Designing a nanobody against ribosomal protein bS6

The surface covered by the starting nanobody is made of a helix and the neighboring strands of bS6, a protein of the bacterial small ribosomal subunit. Nothing here has been measured: every structure and outcome is a computed prediction.

Target sequence: MIRKYEACILIDPGLDHSELEEEINNILEILKSSGTNVVHHELWGRRTLMYPIKKKNEGYYYLFHFETTPDTLKKINDGLKHREKVLRTLILNIKEFPEFTKNGESESQ

Starting nanobody: EVQLQASGGGLVQAGGSLRLSCAASRSLSGMLWSGWYRQAPGKQRELVASILSSGTATYPDSVKGRFAISRDNAENTVYLQMNSLKPEDTAVYYCNTADRSSGRFWGQGTQVTVSS

Predicted starting complex, target first:
């Protein structure tokens, strides 16, 4: 049974360009590991946190939209838990992927 | 800021090929991520290809095996090779790129029309 997921992944703000790319590659490999359909992924950039996470006041937010089975999702979660530079993961089962627009139209409707 | 110029669209018969280009106004070596999206009338914008600076490419199932993204840092250009085109591929195609600090940069779209 294929389900839709949104993963919001917070990454260590101390990574330089090559380290951040390597971590995103590692996350992508975890997502792709069982034929997961990656529908969208997006770097939101460096953001200030409302409260510290692992003593960090900032982080890189990375968003993934993907389709996979619950069994594959369990493997994805296990893989992400072991990433030292991943500060937080939030994965939600969602009904529909949100729309993206190029013009800066409201995204919350 | 990065300026992106997408080109290479046009009219092509089903089964044909097109190669889209997205030229950047400054070095892509500072860009972590580059991608192509498309939007058909009345449909949501969708990702059709992405590439990291390492060369790792990702495709949704709808185009996997038919589209290929590549990146030429010497020419500061990202390419989308589209093969075995179908009328369903008719859309405006947009490129974008992102760095680790300032977020995403979008280019102008280029129209691709696939006739049956």
């Amino acid at each position: 049974m294929i389900r839709k997921y949104e993963a919001c992944i917070l990454i260590d703000p101390g990574l330089d360009h090559s380290e951040l790319e390597e971590e995103i590659n590692n996350i992508l490999e975890i997502l792709k590991s069982s034929g997961t359909n990656v529908v969208h992924h997006e770097l939101w950039g460096r953001r200030t946190l409302m409260y510290p996470i692992k003593k960090k006041n900032e982080g890189y937010y990375y968003l993934f939209h993907f389709e996979t089975t619950p069994d594959t999702l369990k493997k994805i979660n296990d893989g992400l838990k072991h990433r030292e530079k991943v500060l937080r993961t939030l994965i939600l089962n969602i009904k529909e992927f949100p729309e993206f627009t190029k013009n800066g139209e409201s995204e919350s409707q | 800021e990065v300026q992106l110029q997408a080109s290479g669209g046009g009219l092509v018969q089903a089964g044909g090929s097109l190669r889209l280009s997205c030229a950047a106004s400054r070095s892509l070596s500072g860009m972590l991520w580059s991608g192509w999206y498309r939007q058909a009338p009345g449909k949501q914008r969708e990702l059709v290809a992405s590439i990291l600076s390492s060369g790792t490419a990702t495709y949704p199932d709808s185009v996997k095996g038919r589209f290929a993204i590549s990146r030429d840092n010497a020419e500061n250009t990202v390419y989308l090779q589209m093969n075995s085109l179908k009328p369903e591929d008719t859309a405006v195609y947009y490129c974008n790129t992102a760095d680790r600090s300032s977020g995403r940069f979008w280019g102008q779209g280029t129209q691709v029309t696939v006739s049956s």

Residues are numbered sequentially along each chain, without an antibody numbering scheme. Every replacement is in the binder, either in its framework or in its variable loops, CDR1 to CDR3. Each design is made from, and compared with, the parent sequence, meaning the best one so far.

Design 1. What is the net effect on binding of changing serine 50 to arginine? Result: A predicted net loss, so the parent stays. Ser50, in CDR2, donates or accepts a hydrogen bond at His41 on a target strand. With arginine, the nanobody cannot be placed reliably on the target. A long, charged side chain probably fits poorly where a short hydroxyl reaches its partner.

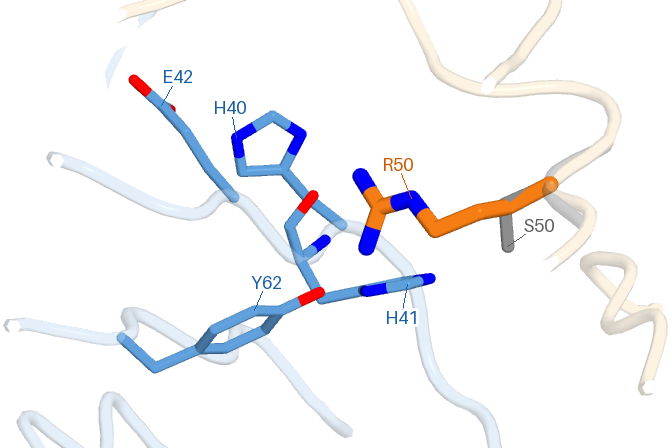
Serine 50 to arginine, overlaid on the parent's pose near target His40, His41 and Glu42, with the old side chain gray, the new one orange and target residues blue. Throughout, dashed lines are the polar contacts of just the one model drawn; a bond that most other predictions lack is treated as absent in the text.

Design 2. Does leucine 52 to arginine compromise recognition of the target? Result: Yes, predicted recognition suffers, and the parent stays. Leu52 of CDR2 rests against Glu21, Ile24 and Asn25 on the target helix, whereas the variant has no dependable binding geometry. Although Glu21 offers an opposite charge, a compact nonpolar group seems better suited to covering Ile24.

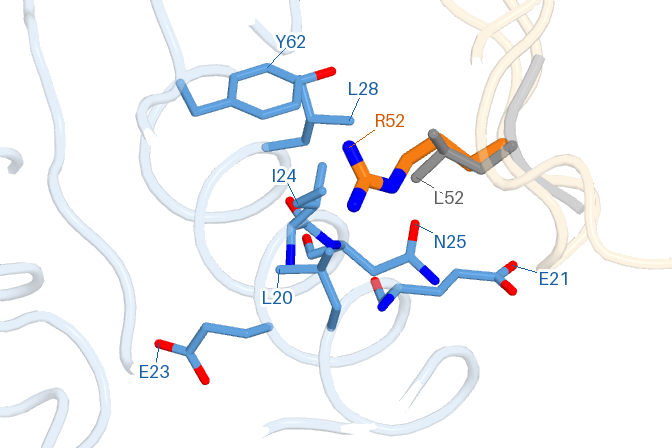
Leucine 52 to arginine, overlaid on the parent's pose near target Glu21, Ile24 and Asn25.

Design 3. Does the leucine 32 to serine variant gain or lose affinity? Result: It is predicted to lose affinity and is set aside. Leu32 of CDR1 lies across target His17, Leu20, Glu21 and Ile24, and with serine the arrangement of the complex becomes uncertain. Small, polar serine presumably leaves this partly hydrophobic face of the helix uncovered.

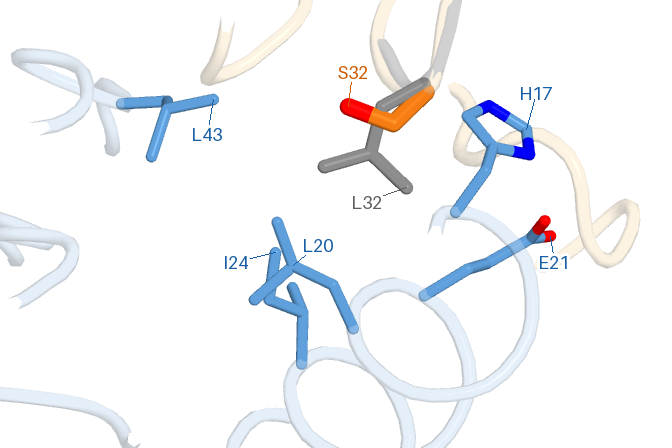
Serine replacing leucine 32, overlaid on the parent's pose beside target His17, Leu20, Glu21 and Ile24.

Design 4. Is serine 50 to glycine an improvement for binding? Result: No, it is a predicted step backward, and the parent stays. Glycine has no hydroxyl to offer target His41, and no trustworthy complex emerges. Since both a larger and a smaller residue do worse, the position appears to need serine's short polar reach.

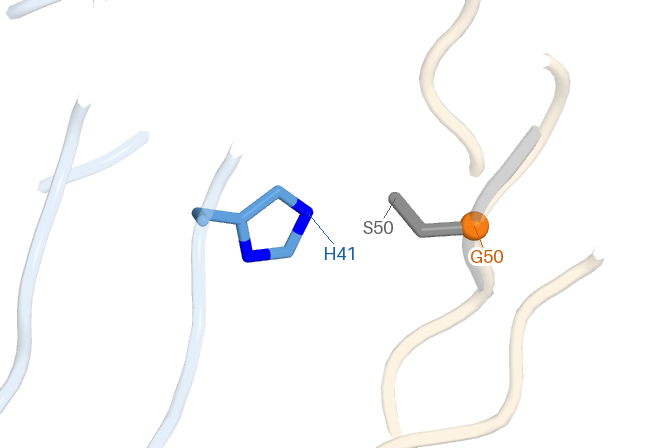
Serine 50 to glycine, overlaid on the parent's pose at target His41.

Design 5. What is the net effect on binding of leucine 32 to proline? Result: A computed net loss, leaving the parent in place. The nanobody again finds no convincing position on the target. Proline is nonpolar, but it probably cannot reach across target Leu20 and Ile24 as leucine does, and its ring may also distort CDR1.

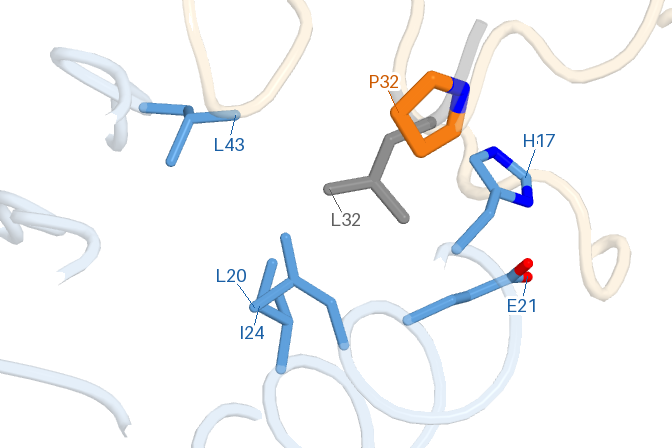
Proline replacing leucine 32, overlaid on the parent's pose near target Leu20, Ile24 and Leu43.

Design 6. Does arginine 100 to alanine compromise recognition? Result: Yes, modelled recognition is weaker, so the parent stays. Arg100 of CDR3 leans on target Asp16, His17, Leu20 and Tyr60 and hydrogen-bonds to Tyr60, but also sits near the like charge of target Arg46. Alanine removes that charge, yet its placement on the target is unreliable. Losing the side chain's contacts probably outweighs any relief from repulsion.

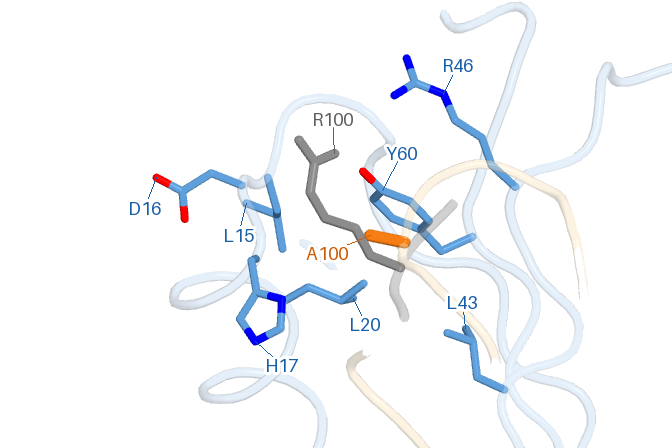
Arginine 100 to alanine, with target His17, Leu20, Arg46 and Tyr60.

Design 7. Does the glycine 30 to leucine variant gain or lose affinity? Result: Neither; predicted affinity is about the same, and the parent stays. Both residues at this CDR1 position only graze target His17, so the added bulk seems to find little to cover. Elsewhere, binder Tyr37 picks up contact with target Phe100, without evident benefit.

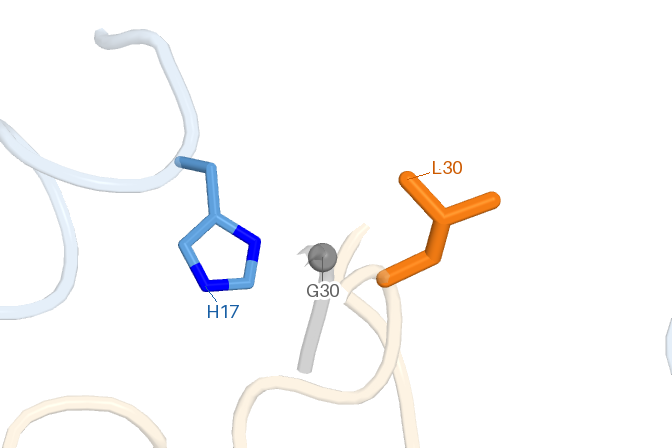
Glycine 30 to leucine, beside target His17.

Design 8. Is serine 54 to glycine an improvement for binding? Result: Yes, a large predicted improvement, and this becomes the parent sequence. Ser54 of CDR2 hydrogen-bonds to target Glu21 through both side chain and backbone; glycine keeps the backbone bond. Meanwhile, binder Leu32 reaches target Leu43, and binder Arg100 forms a backbone-to-backbone bond with target Arg46 while their charges no longer sit close. Glycine's flexibility may let the nanobody settle more comfortably, which would more than repay the lost hydroxyl.

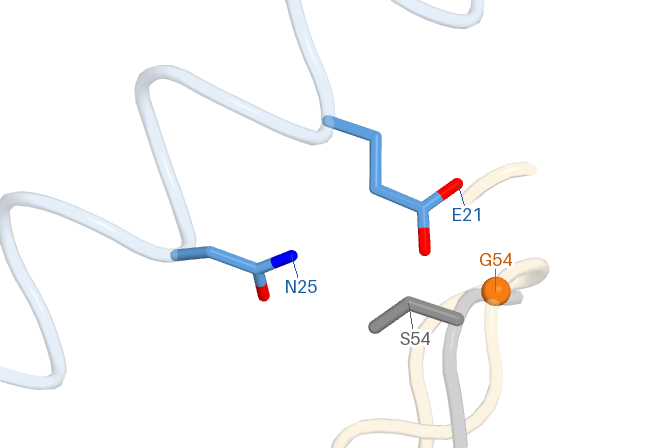
Serine 54 to glycine, with target Glu21 and Asn25.

Design 9. What is the net effect on binding of serine 102 to glycine? Result: A predicted net gain, so this becomes the parent, carrying Gly54 and Gly102. Ser102 of CDR3 has no persistent contact with the target, while glycine brushes target Leu43, Trp44 and Gly45. The Leu32 contact and Arg100 backbone bond gained in design 8 disappear, so contacts alone do not explain the gain. Having no side chain may let the loop turn closer to the strand.

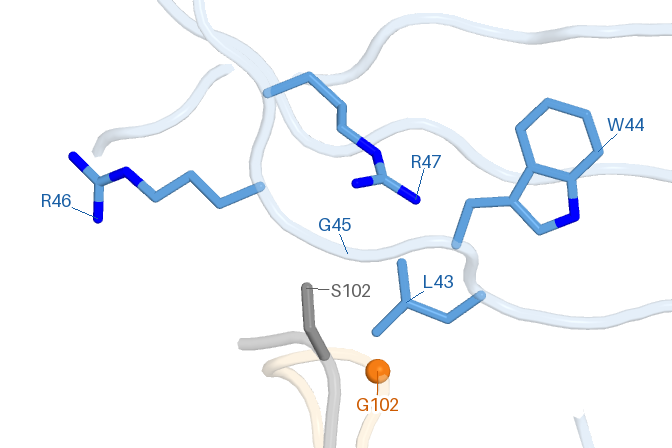
Serine 102 to glycine, with target Leu43, Trp44 and Gly45.

Design 10. Do threonine 56 to histidine and glycine 102 to valine together compromise recognition? Result: Yes, severely in the prediction, and the parent stays. Thr56 of CDR2 touches and hydrogen-bonds to target Asn25; histidine keeps only the touch. Val102 loses glycine's light contact with the strand. Binder Leu32 regains target Leu43, but binder Ala57, Thr58 and Asp61 lose interactions with target Lys32, Val38 and Asn37, respectively. Either replacement, or both, could be responsible.

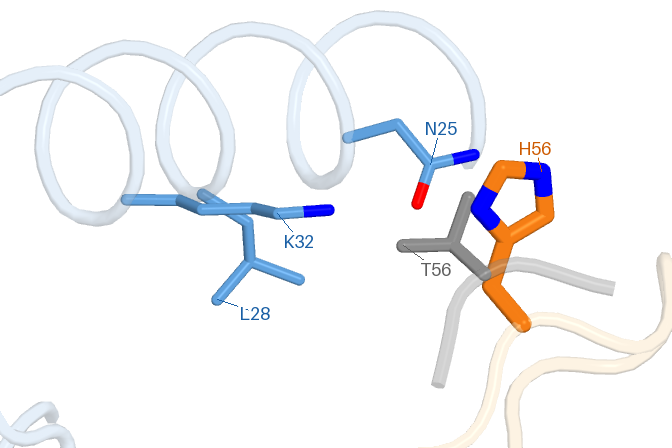
Threonine 56 to histidine, with target Asn25, Leu28 and Lys32.

Design 11. Does a variant with arginine 100 to isoleucine and arginine 104 to lysine gain or lose affinity? Result: It gains predicted affinity and becomes the parent, keeping both earlier glycines. In the previous parent, Arg100 contacts target His17 and Leu20; isoleucine covers these and Tyr60 as well. Also in CDR3, Lys104 trades arginine's contact with target Gly104 for a hydrogen bond to the backbone of target Leu43. Set beside design 6, this suggests position 100 needs bulk more than charge, though neither replacement can be credited alone.

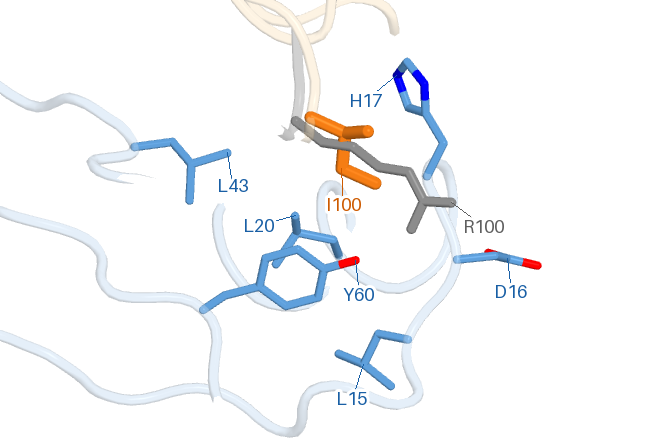
Arginine 100 to isoleucine, with target His17, Leu20 and Tyr60.

Design 12. Is threonine 56 to glutamine, combined with glycine 102 to methionine, an improvement for binding? Result: No, it is a large computed step backward, and the parent stays. In the parent, Thr56 bonds to target Asn25 and Gly102 skims target Leu43 to Gly45. The variant cannot be positioned with confidence. Longer side chains may crowd either site, but their effects cannot be separated.

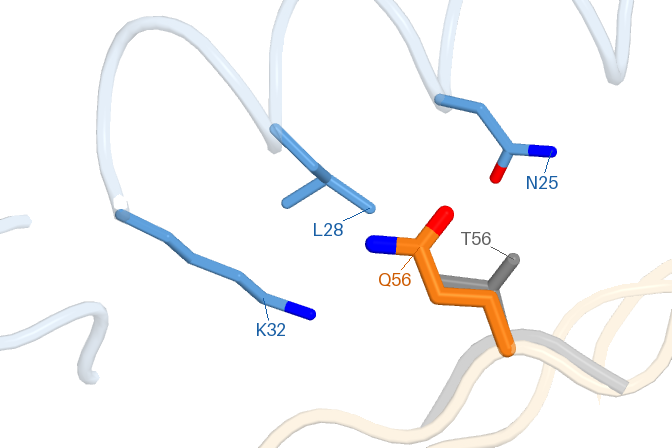
Threonine 56 to glutamine, overlaid on the parent's pose near target Asn25, Leu28 and Lys32.

Design 13. What is the net effect on binding of leucine 32 to alanine together with threonine 58 to asparagine? Result: A large predicted net loss, so the parent stays. Leu32 now spans target Glu21, Ile24 and Leu43, of which alanine retains only Glu21. In CDR2, Asn58 gives up threonine's hydrogen bond to target Lys32 and its contact with His41, instead touching Leu28 and Val38 and bonding to the Val38 backbone. Binder Trp33 and Ser50 gain interactions with target His41, but binder residues 52 to 54 lose some with the helix. The interface seems to shift toward the strand at the helix's expense.

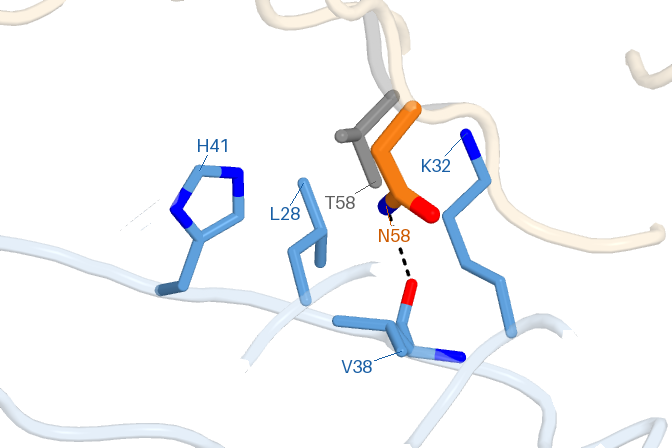
Threonine 58 to asparagine, with target Leu28, Lys32, Val38 and His41.

Design 14. Does leucine 32 to alanine alone compromise recognition? Result: Yes, predicted recognition falls sharply, and the parent stays. Alanine only brushes target His17 and Glu21. Binder Leu52 trades target Glu21 for Asn25, while binder Ser53 and Thr58 lose hydrogen bonds to target His17 and Lys32. Ala32 is therefore enough to cause a loss like that of design 13, leaving Asn58's effect unresolved. With serine and proline also doing worse, leucine's nonpolar reach appears to anchor this region.

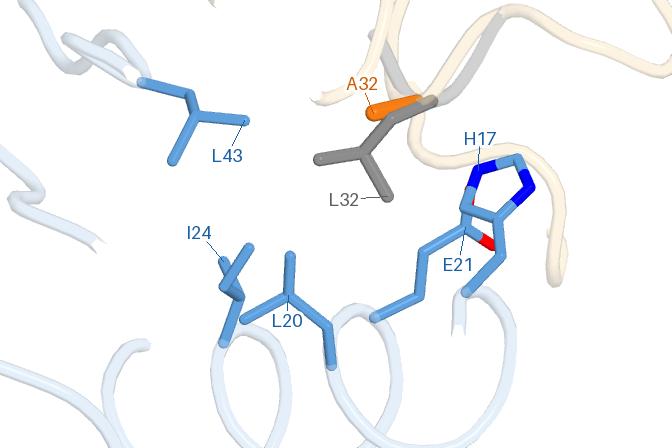
Leucine 32 to alanine, with target His17, Glu21, Ile24 and Leu43.

Design 15. Does the glycine 102 to phenylalanine variant gain or lose affinity? Result: It loses a great deal of predicted affinity and is set aside. The nanobody docks differently, with Phe102 against target Met50 and Tyr51 instead of near Leu43 to Gly45. The ring probably cannot be accommodated in the parent's arrangement, and its new contacts do not appear to compensate.

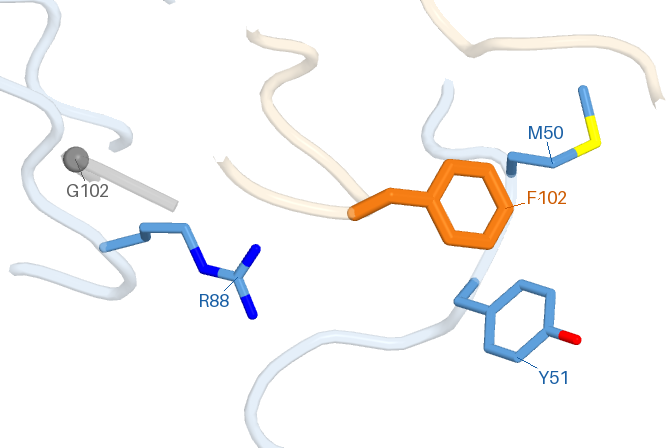
Glycine 102 to phenylalanine near target Met50 and Tyr51, with the parent overlaid on the variant's pose.

Design 16. Is tyrosine 59 to leucine an improvement for binding? Result: No, predicted binding is on par, and the parent stays. Either residue at this CDR2 position makes only glancing contact with target Val38. The aromatic ring and its hydroxyl seem to contribute little to the interface.

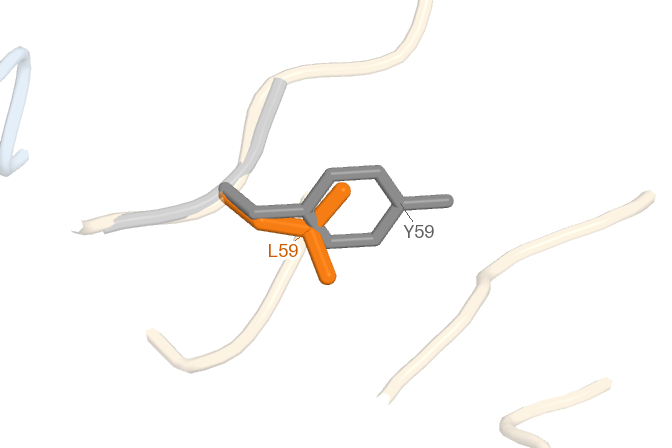
Tyrosine 59 to leucine, with no target residue near enough to draw.

Design 17. What is the net effect on binding of serine 53 to isoleucine? Result: A large modelled net loss, leaving the parent in place. Ser53 of CDR2 hydrogen-bonds to target His17 and Glu21, which an isoleucine side chain cannot do. The nanobody adopts another orientation, with Ile53 against target Trp44, Tyr61 and Leu63. The original polar site evidently suits a small hydroxyl better than a branched hydrocarbon.

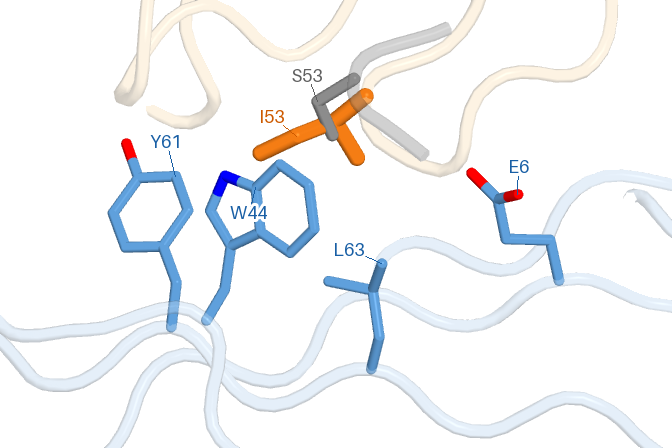
Serine 53 to isoleucine near target Trp44, Tyr61 and Leu63, with the parent overlaid on the variant's pose.

Design 18. Does glycine 102 to serine compromise recognition? Result: Yes, predicted recognition is much weaker, and the parent stays. As before, serine has no lasting target contact. Binder Leu32 gains target Leu20, and binder Trp33 and Tyr37 engage target Glu42. However, binder Tyr37 and Ser50 lose their hydrogen bonds to target His40 and His41, and binder Thr56 no longer rests on target Asn25. This reversal of design 9 suggests that even a small side chain here unsettles the wider interface.

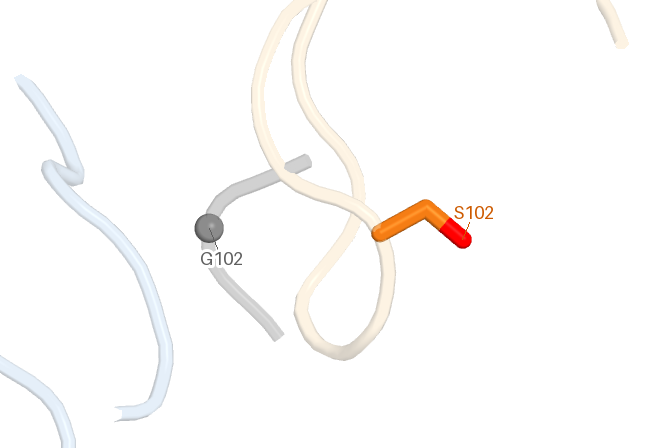
Glycine 102 to serine, with the parent overlaid on the variant's pose and no target residue near enough to draw.

The best overall is design 11, which carries serine 54 to glycine, arginine 100 to isoleucine, serine 102 to glycine and arginine 104 to lysine. It is predicted to bind far better than the starting nanobody, and its interface is modelled with confidence.

Final nanobody: EVQLQASGGGLVQAGGSLRLSCAASRSLSGMLWSGWYRQAPGKQRELVASILSGGTATYPDSVKGRFAISRDNAENTVYLQMNSLKPEDTAVYYCNTADISGGKFWGQGTQVTVSS

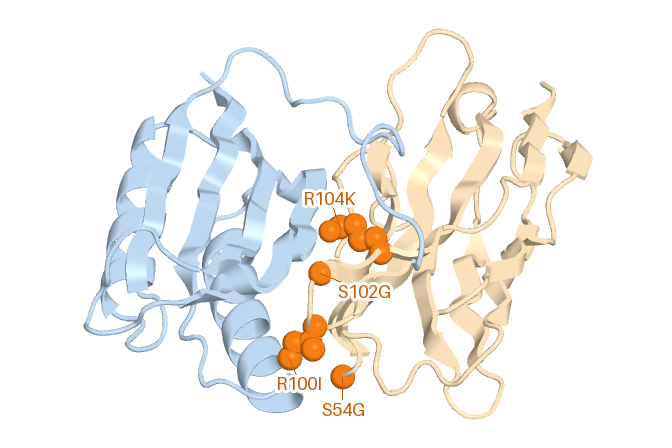
The final complex, with the target pale blue, the binder pale orange and the side chains that differ from the start as orange spheres.

What does this target want from a binder? The predictions favor nonpolar cover for its helix and nearby residues: binder Leu32 over target Ile24 and Leu43, and binder Leu52 over target Glu21 and Ile24. Binder position 100 seems to need bulk against target His17, Leu20 and Tyr60; isoleucine serves well when paired with Lys104, which bonds to the target backbone.

Around this patch, the predictions favor short hydroxyl side chains: binder Ser50 for target His41, and binder Ser53 for target His17 and Glu21. Binder Thr56 and Thr58 bond to target Asn25 and Lys32, but are only replaced in combinations, so the case for keeping them is less certain. Glycine is preferred at binder position 54, where the backbone holds target Glu21, and at 102, beside the strand. Binder positions 30 and 59 tolerate leucine without gain.

The changes to avoid, on these predictions, are shrinking binder Leu32, cutting position 100 down to alanine, putting arginine at 50 or 52, removing the hydroxyl at 50 or 53, and adding a side chain at 102.